Substitutions in a minibinder for ribosomal protein bS6

A tryptophan, the only one in the target, sits on a strand at the binding site and offers a broad aromatic face. The target is small ribosomal subunit protein bS6 from Chloroflexota, and the binder is an 82-residue helical miniprotein. Nothing here is assayed: a model predicts every structure and every effect on binding.

Target sequence: MVSNYELIFIVHPSVSDEELAGEITKVSDLVAKLGGSTSEVTQWGRKKLAYPIKKSNEGNYVLAKIDLNPTKIGEFDSSLKMSNTVLRHLIVNPNN

Starting binder: SEEDDASDAEGRRVVREMVGSPNGAEIERIFDKLDPDEKRQLARVILRLLRNEDMSEDQRAILVSIFLFVADRMPDFSLEDQ

Predicted starting complex, target first:
């Protein structure tokens, strides 16, 4: 059984715009590996951060909708935290 | 309730102050003045704003980064709120 989540992830500014597609694919592949699916990917572009994250004052924002079993959210979250290219992420249940 | 409305209004005022801040040190200063209940209300107000308010992508991005700042400093704040 899967639930619908919104994912926002912020990619390190050193990742070029050309390379960003590969990073999005890596995140989508991770969701698929956990039995879920990714849709409605929107690139917000490079934005200023309210406070520095990993010494960066900006990041490249990507929004996606994901369907994932709630029991896999912790594993997904942990995997994103271990990424060298994702500064931070936010997983939100839109119905809460 | 009227108490929830007043608390929401105070939370929105704090959010506006944080969004208008020139740097992360000022955001941290504002945050550190809040008691634990005010910090929890702040986090709930930010999420409500992100879900329900019409705003530019730039404004949303700033609010997301403020929420992440708050989440990092509230260890009891659960991962399901991410």
């Amino acid at each position: 059984m899967v639930s619908n989540y919104e994912l926002i992830f912020i990619v390190h500014p050193s990742v070029s715009d050309e390379e960003l597609a590969g990073e999005i694919t890596k995140v989508s592949d991770l969701v698929a590996k956990l039995g879920g699916s990714t849709s409605e990917v929107t690139q917000w572009g490079r934005k200023k951060l309210a406070y520095p994250i990993k010494k960066s004052n900006e990041g490249n924002y990507v929004l996606a909708k994901i369907d994932l079993n709630p029991t896999k959210i912790g594993e997904f979250d942990s995997s994103l935290k271990m990424s060298n290219t994702v500064l931070r992420h936010l997983i939100v249940n839109p119905n809460n | 309730s009227e108490e929830d409305d007043a608390s929401d209004a105070e939370g929105r005022r704090v959010v506006r102050e944080m969004v208008g801040s020139p740097n992360g040190a000022e955001i941290e200063r504002i945050f550190d003045k809040l008691d634990p209940d005010e910090k929890r209300q702040l986090a709930r107000v930010i999420l409500r704003l992100l879900r329900n308010e019409d705003m530019s992508e730039d404004q949303r991005a700033i609010l997301v980064s403020i929420f992440l700042f708050v989440a990092d400093r509230m260890p009891d704040f659960s991962l399901e709120d991410q």

The binder lays its fourth helix across the target's strands and a loop bearing A50 and Y51. Each trial is compared with the parent sequence, the best design so far.

Q: Binder loop residue E80 has no steady target contact. What does E80R do to binding?

A: It leaves predicted binding essentially unchanged and is not kept. The arginine only grazes target L90 and I91, probably too lightly for its charge to matter.

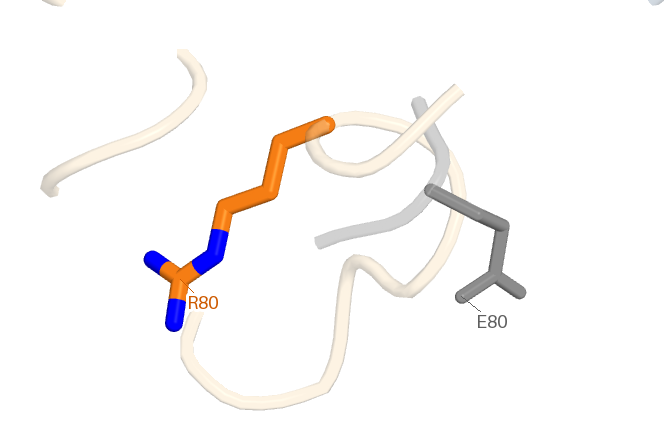
E80R, with no target residue near enough to draw; close-ups show old side chains gray, new ones orange and target residues blue. In every panel, a dashed line is a polar contact in that particular model; the text follows the consensus of the predictions, so the two can differ.

Q: Binder L68, in helix 4, rests against target R88, while loop residue L79 brushes target I91. What is the consequence of L68A with L79I?

A: Greatly reduced predicted binding, so both are dropped. The model finds no reliable pose. Alanine may leave a gap beside R88, but the two substitutions cannot be judged separately.

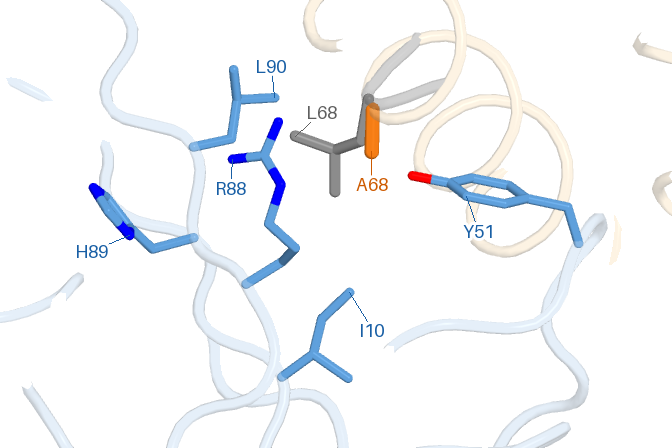
L68A laid onto the parent's pose, near target Y51, R88, H89 and L90.

Q: Binder G24, in helix 2, lightly touches target A50 and Y51. Is G24V a gain, a loss or a wash?

A: A large predicted loss, and glycine stays. Valine presses on target Y51 and the pose shifts. The likely trouble is space: glycine lets the helix approach this loop more closely than a branched side chain can.

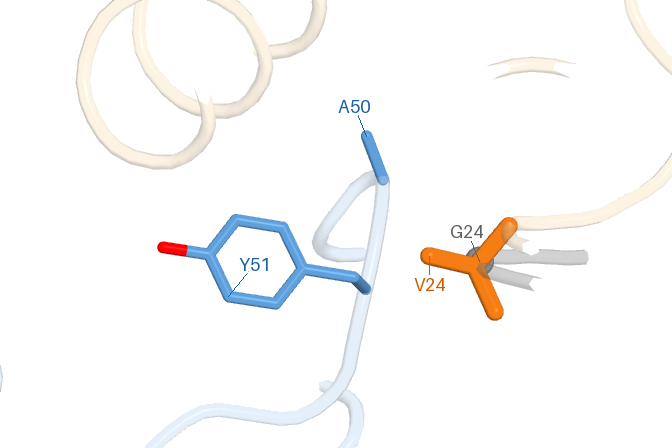
G24V beside target A50 and Y51.

Q: Binder D81, in the tail, holds no lasting target contact. Would ordering D81E give a better binder?

A: No, the prediction is an equivalent binder, and the parent sequence stands. Glutamate carries the same charge one carbon farther out and still finds no steady partner.

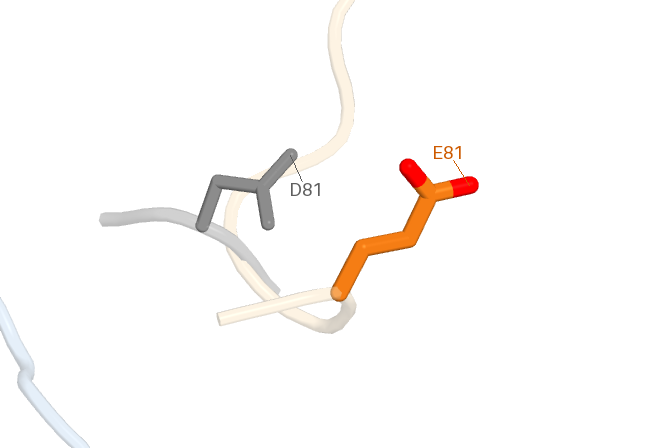
D81E, with no target residue close enough to show.

Q: Binder E57, in helix 4, lies against target W44 and forms a salt bridge with target K47. What verdict does E57I get?

A: Favourable; predicted binding goes up, and this becomes the parent sequence. Isoleucine gives up the salt bridge but keeps W44, whose ring probably prefers a hydrocarbon neighbour. Binder G24 gains a backbone hydrogen bond with target A50. Binder S65 shifts its packing from target L49 to A50, and binder I66 leaves A50.

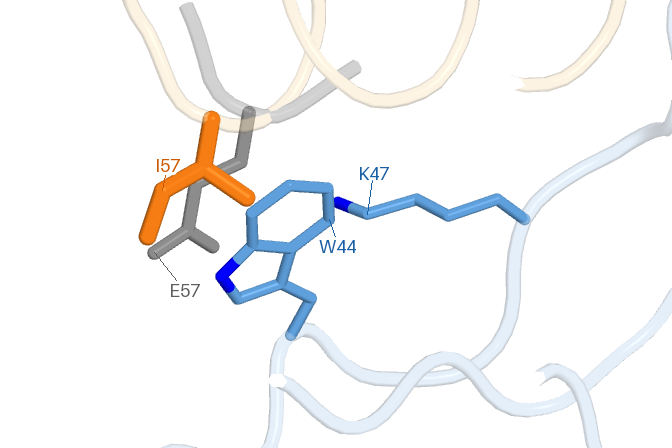
E57I with target W44 and K47.

Q: Binder E80 still lacks a steady partner. How would E80A change engagement with the target?

A: It leaves modelled engagement about the same and is set aside. Alanine finds no partner either, so there seems to be little here to lose.

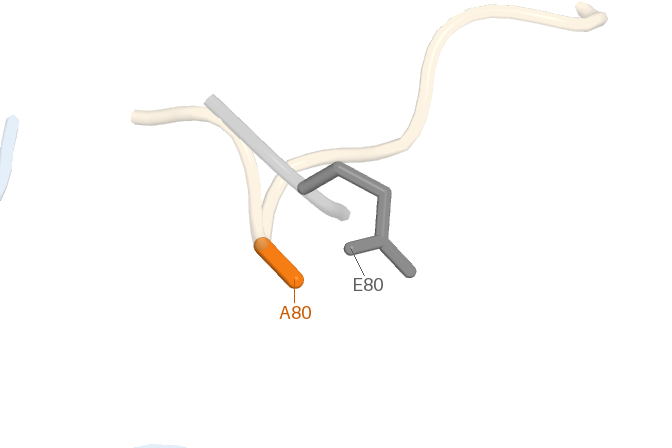
E80A, with no target residue within drawing range.

Q: Binder R51, in helix 3, hydrogen-bonds to the backbone of target N93 and N96 and leans on N96. What does R51M do to binding?

A: Predicted binding holds level, and arginine stays. Methionine loses the hydrogen bonds and settles against target V92, so nonpolar contact may be making up for them.

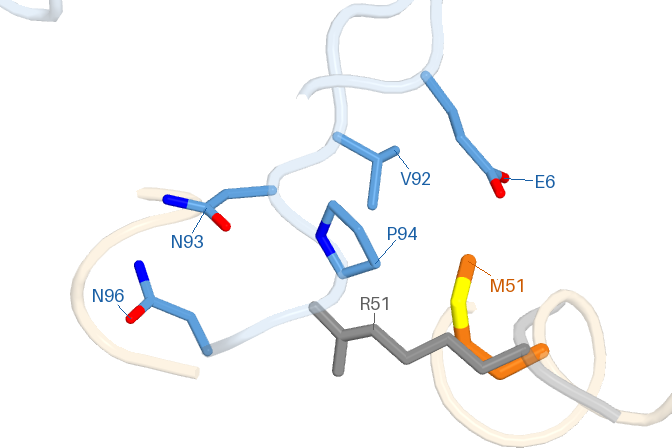
R51M near target E6, V92, N93, P94 and N96.

Q: Binder F67, in helix 4, sits on target L90, and the terminal Q82 skims target L90, I91 and V92. What follows from F67Y with Q82W?

A: Unaltered predicted binding, and neither is kept. Tyrosine retains L90, which binder V64 now reaches too, and tryptophan lies against target I73, G74 and D77. The added contacts do not explain the flat result, though pinning down a loose terminus may carry a cost.

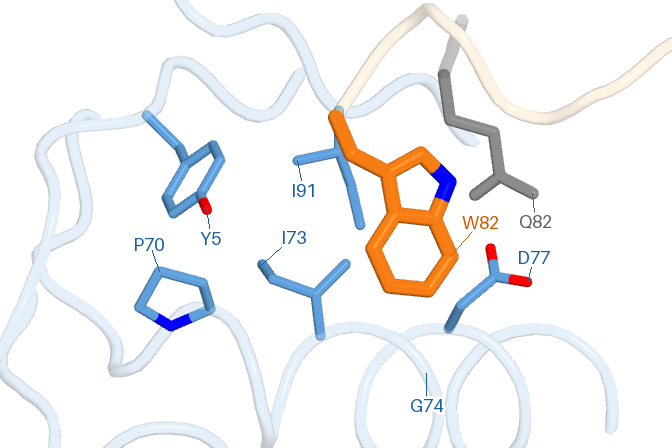
Q82W near target Y5, I73, G74, D77 and I91.

Q: Binder R51 still holds the backbone of target N93 and N96, and binder L79 now has no steady contact. Is R51K with L79P a gain, a loss or a wash?

A: A predicted gain, and both enter the parent sequence. Lysine keeps those backbone hydrogen bonds while its carbon chain lies on target V92 and P94. Proline meets target L90 and may stiffen the tail. Binder V64 also gains L90, and binder E80 reaches target I73. Neither substitution can be credited alone.

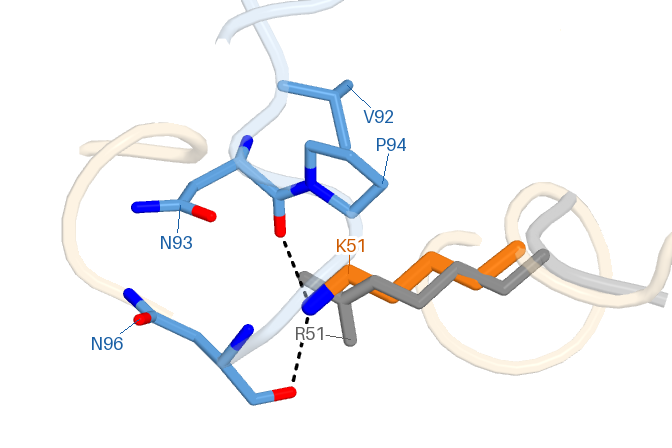
R51K with target V92, N93, P94 and N96.

Q: Binder K51 touches target V92 and P94 and bonds to the backbone of N93 and N96. Would ordering K51E give a better binder?

A: No, a worse one by prediction, so lysine remains. Glutamate keeps only V92. Methionine is tolerated earlier without the hydrogen bonds, so the likelier problem is a negative charge facing backbone carbonyl oxygens.

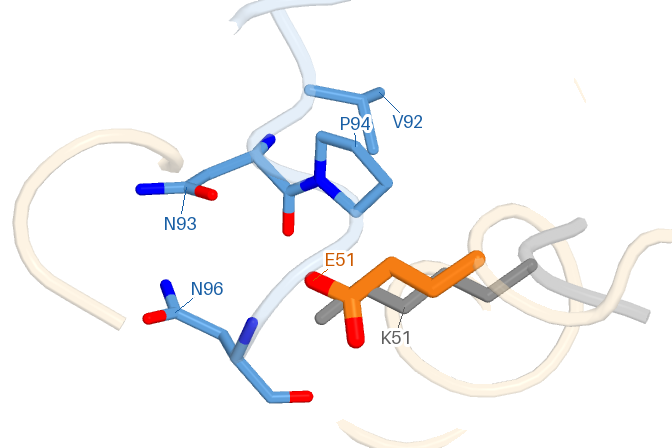
K51E with target V92, N93, P94 and N96.

Q: Binder E80 now rests on target I73 and I91. What is the verdict on E80A in this setting?

A: Neutral; predicted binding is flat, and the parent sequence is retained. Alanine loses that packing but forms a backbone hydrogen bond with target I91, which needs no particular side chain and may compensate.

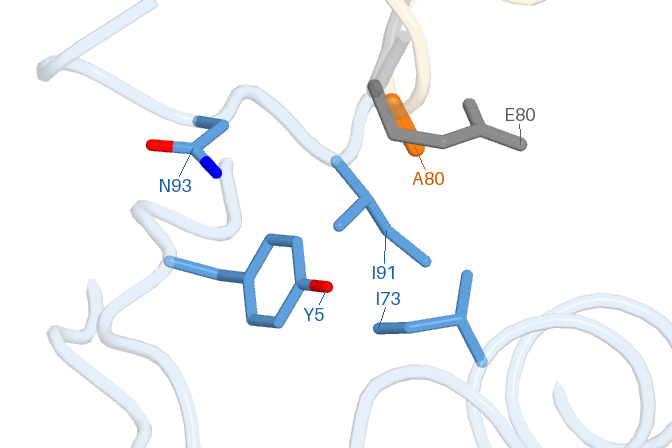
E80A near target Y5, I73, I91 and N93.

Q: Binder F69, in helix 4, lies against target Y51. How would F69L change engagement?

A: Computed engagement hardly moves, and phenylalanine stays. Leucine still covers Y51, joined by binder L68, although binder I27 leaves target A50 and binder K51 loses its bond to target N96. A nonpolar side chain seems sufficient here, aromatic or not.

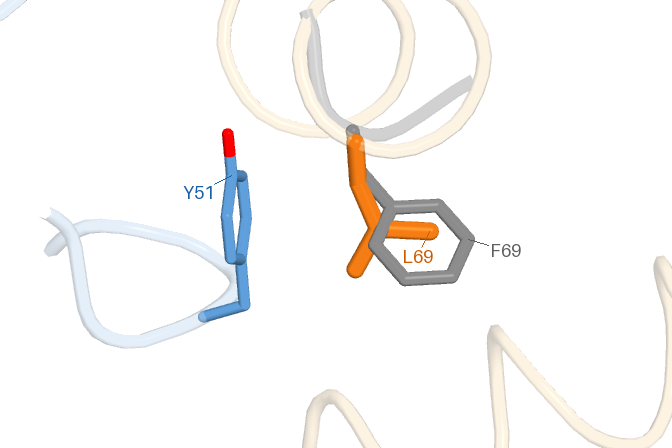
F69L against target Y51.

Q: Binder S65, in helix 4, touches target A50 and hydrogen-bonds to its backbone. What does S65G do to binding?

A: It impairs predicted binding and is discarded. Glycine only grazes target Y51 and Y61, and the backbone of binder A61 loses its hydrogen bond to Y61. The serine hydroxyl probably anchors the helix to the loop, and glycine may also loosen the helix itself.

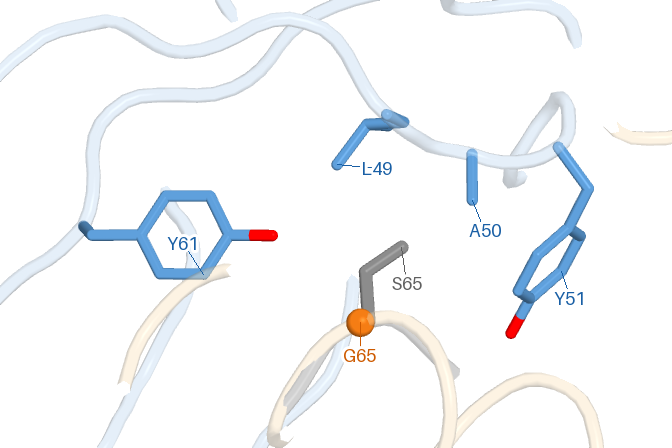
S65G among target L49, A50, Y51 and Y61.

Q: Binder I57 sits on target W44. What is the consequence of I57L?

A: Much the same predicted binding, so isoleucine stays. Leucine also covers W44. Binder S65 returns from target A50 to L49, binder I66 regains A50, and binder V64 leaves target L90. The tryptophan appears to accept either hydrocarbon shape.

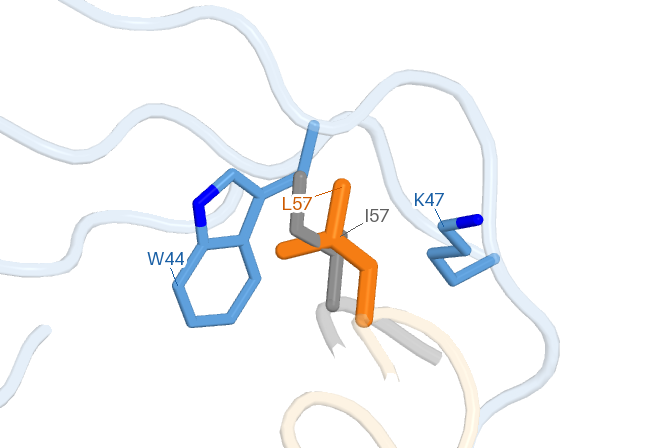
I57L with target W44 and K47.

Q: Binder L68 rests against target R88. Is L68N a gain, a loss or a wash?

A: A predicted gain, carried into the parent sequence. Asparagine keeps R88, adds target Y51 and hydrogen-bonds to the backbone of target H89, while binder L47 gains target L90. The amide likely satisfies an exposed strand backbone, something neither leucine nor alanine can do with its side chain.

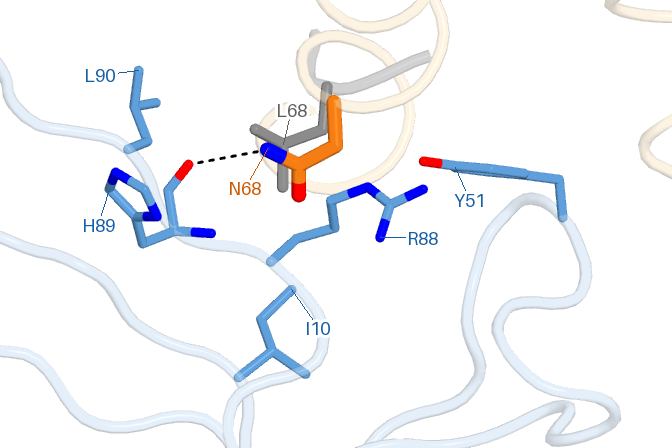
L68N among target I10, Y51, R88, H89 and L90.

Q: Binder K51 now touches target V92 and bonds to the backbone of target N93. Would ordering K51E on this parent sequence give a better binder?

A: No, the prediction is a far worse binder, and it is rejected. No dependable pose emerges. This fits the suspected intolerance of negative charge, though the contacts do not say why the penalty is larger now.

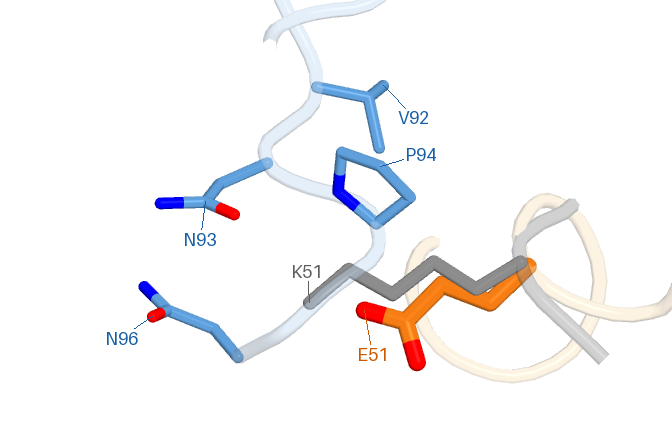
K51E laid onto the parent's pose, near target V92, N93, P94 and N96.

Q: Binder E80 lies against target Y5, I73 and I91 and pairs backbones with I91, while binder Q82 brushes target N96. What verdict does E80A with Q82N get?

A: Neutral; expected binding is flat, and neither is adopted. Alanine keeps the bond to I91 and adds one from its backbone to N96, which asparagine only brushes. The tail seems to rely more on its backbone than on these side chains.

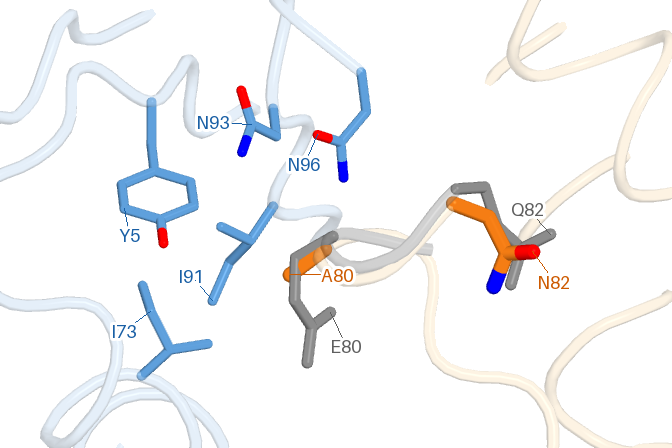
E80A and Q82N near target Y5, I73, I91, N93 and N96.

The best design carries R51K, E57I, L68N and L79P. It has a confidently modelled interface and is predicted to bind far better than the start.

Final binder: SEEDDASDAEGRRVVREMVGSPNGAEIERIFDKLDPDEKRQLARVILRLLKNEDMSIDQRAILVSIFNFVADRMPDFSPEDQ

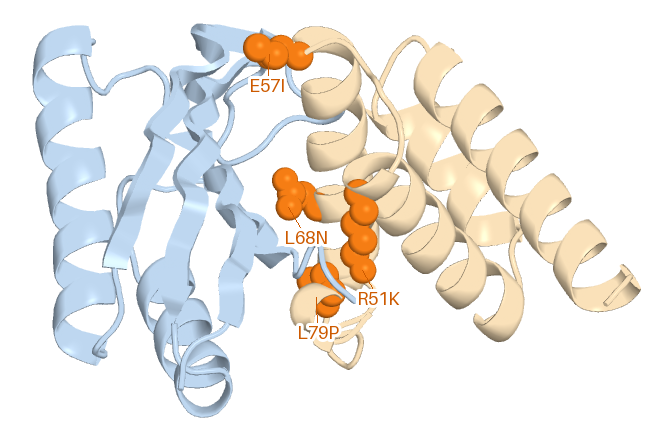
The final complex, target pale blue and binder pale orange, with side chains that differ from the start as orange spheres.

So what does this target want? The predictions favour an interface carried by helix 4, with isoleucine or leucine at binder position 57 on target W44, serine at 65 bonding to the backbone of target A50, asparagine at 68 bonding to that of target H89, and a sizeable nonpolar residue at 69 on target Y51. Binder A61, V64 and F67 supply further packing, and binder D58 and D72 pair with target K47 and R88, though none of these is varied alone.

Outside that helix, the predictions favour glycine at binder position 24, close to the target's A50 loop, and lysine at 51 together with proline at 79, beside target L90 to P94. Binder positions 80 to 82 tolerate every substitution tried. The things to avoid are branched bulk at 24, negative charge at 51, glycine at 65, and alanine at 68 combined with isoleucine at 79.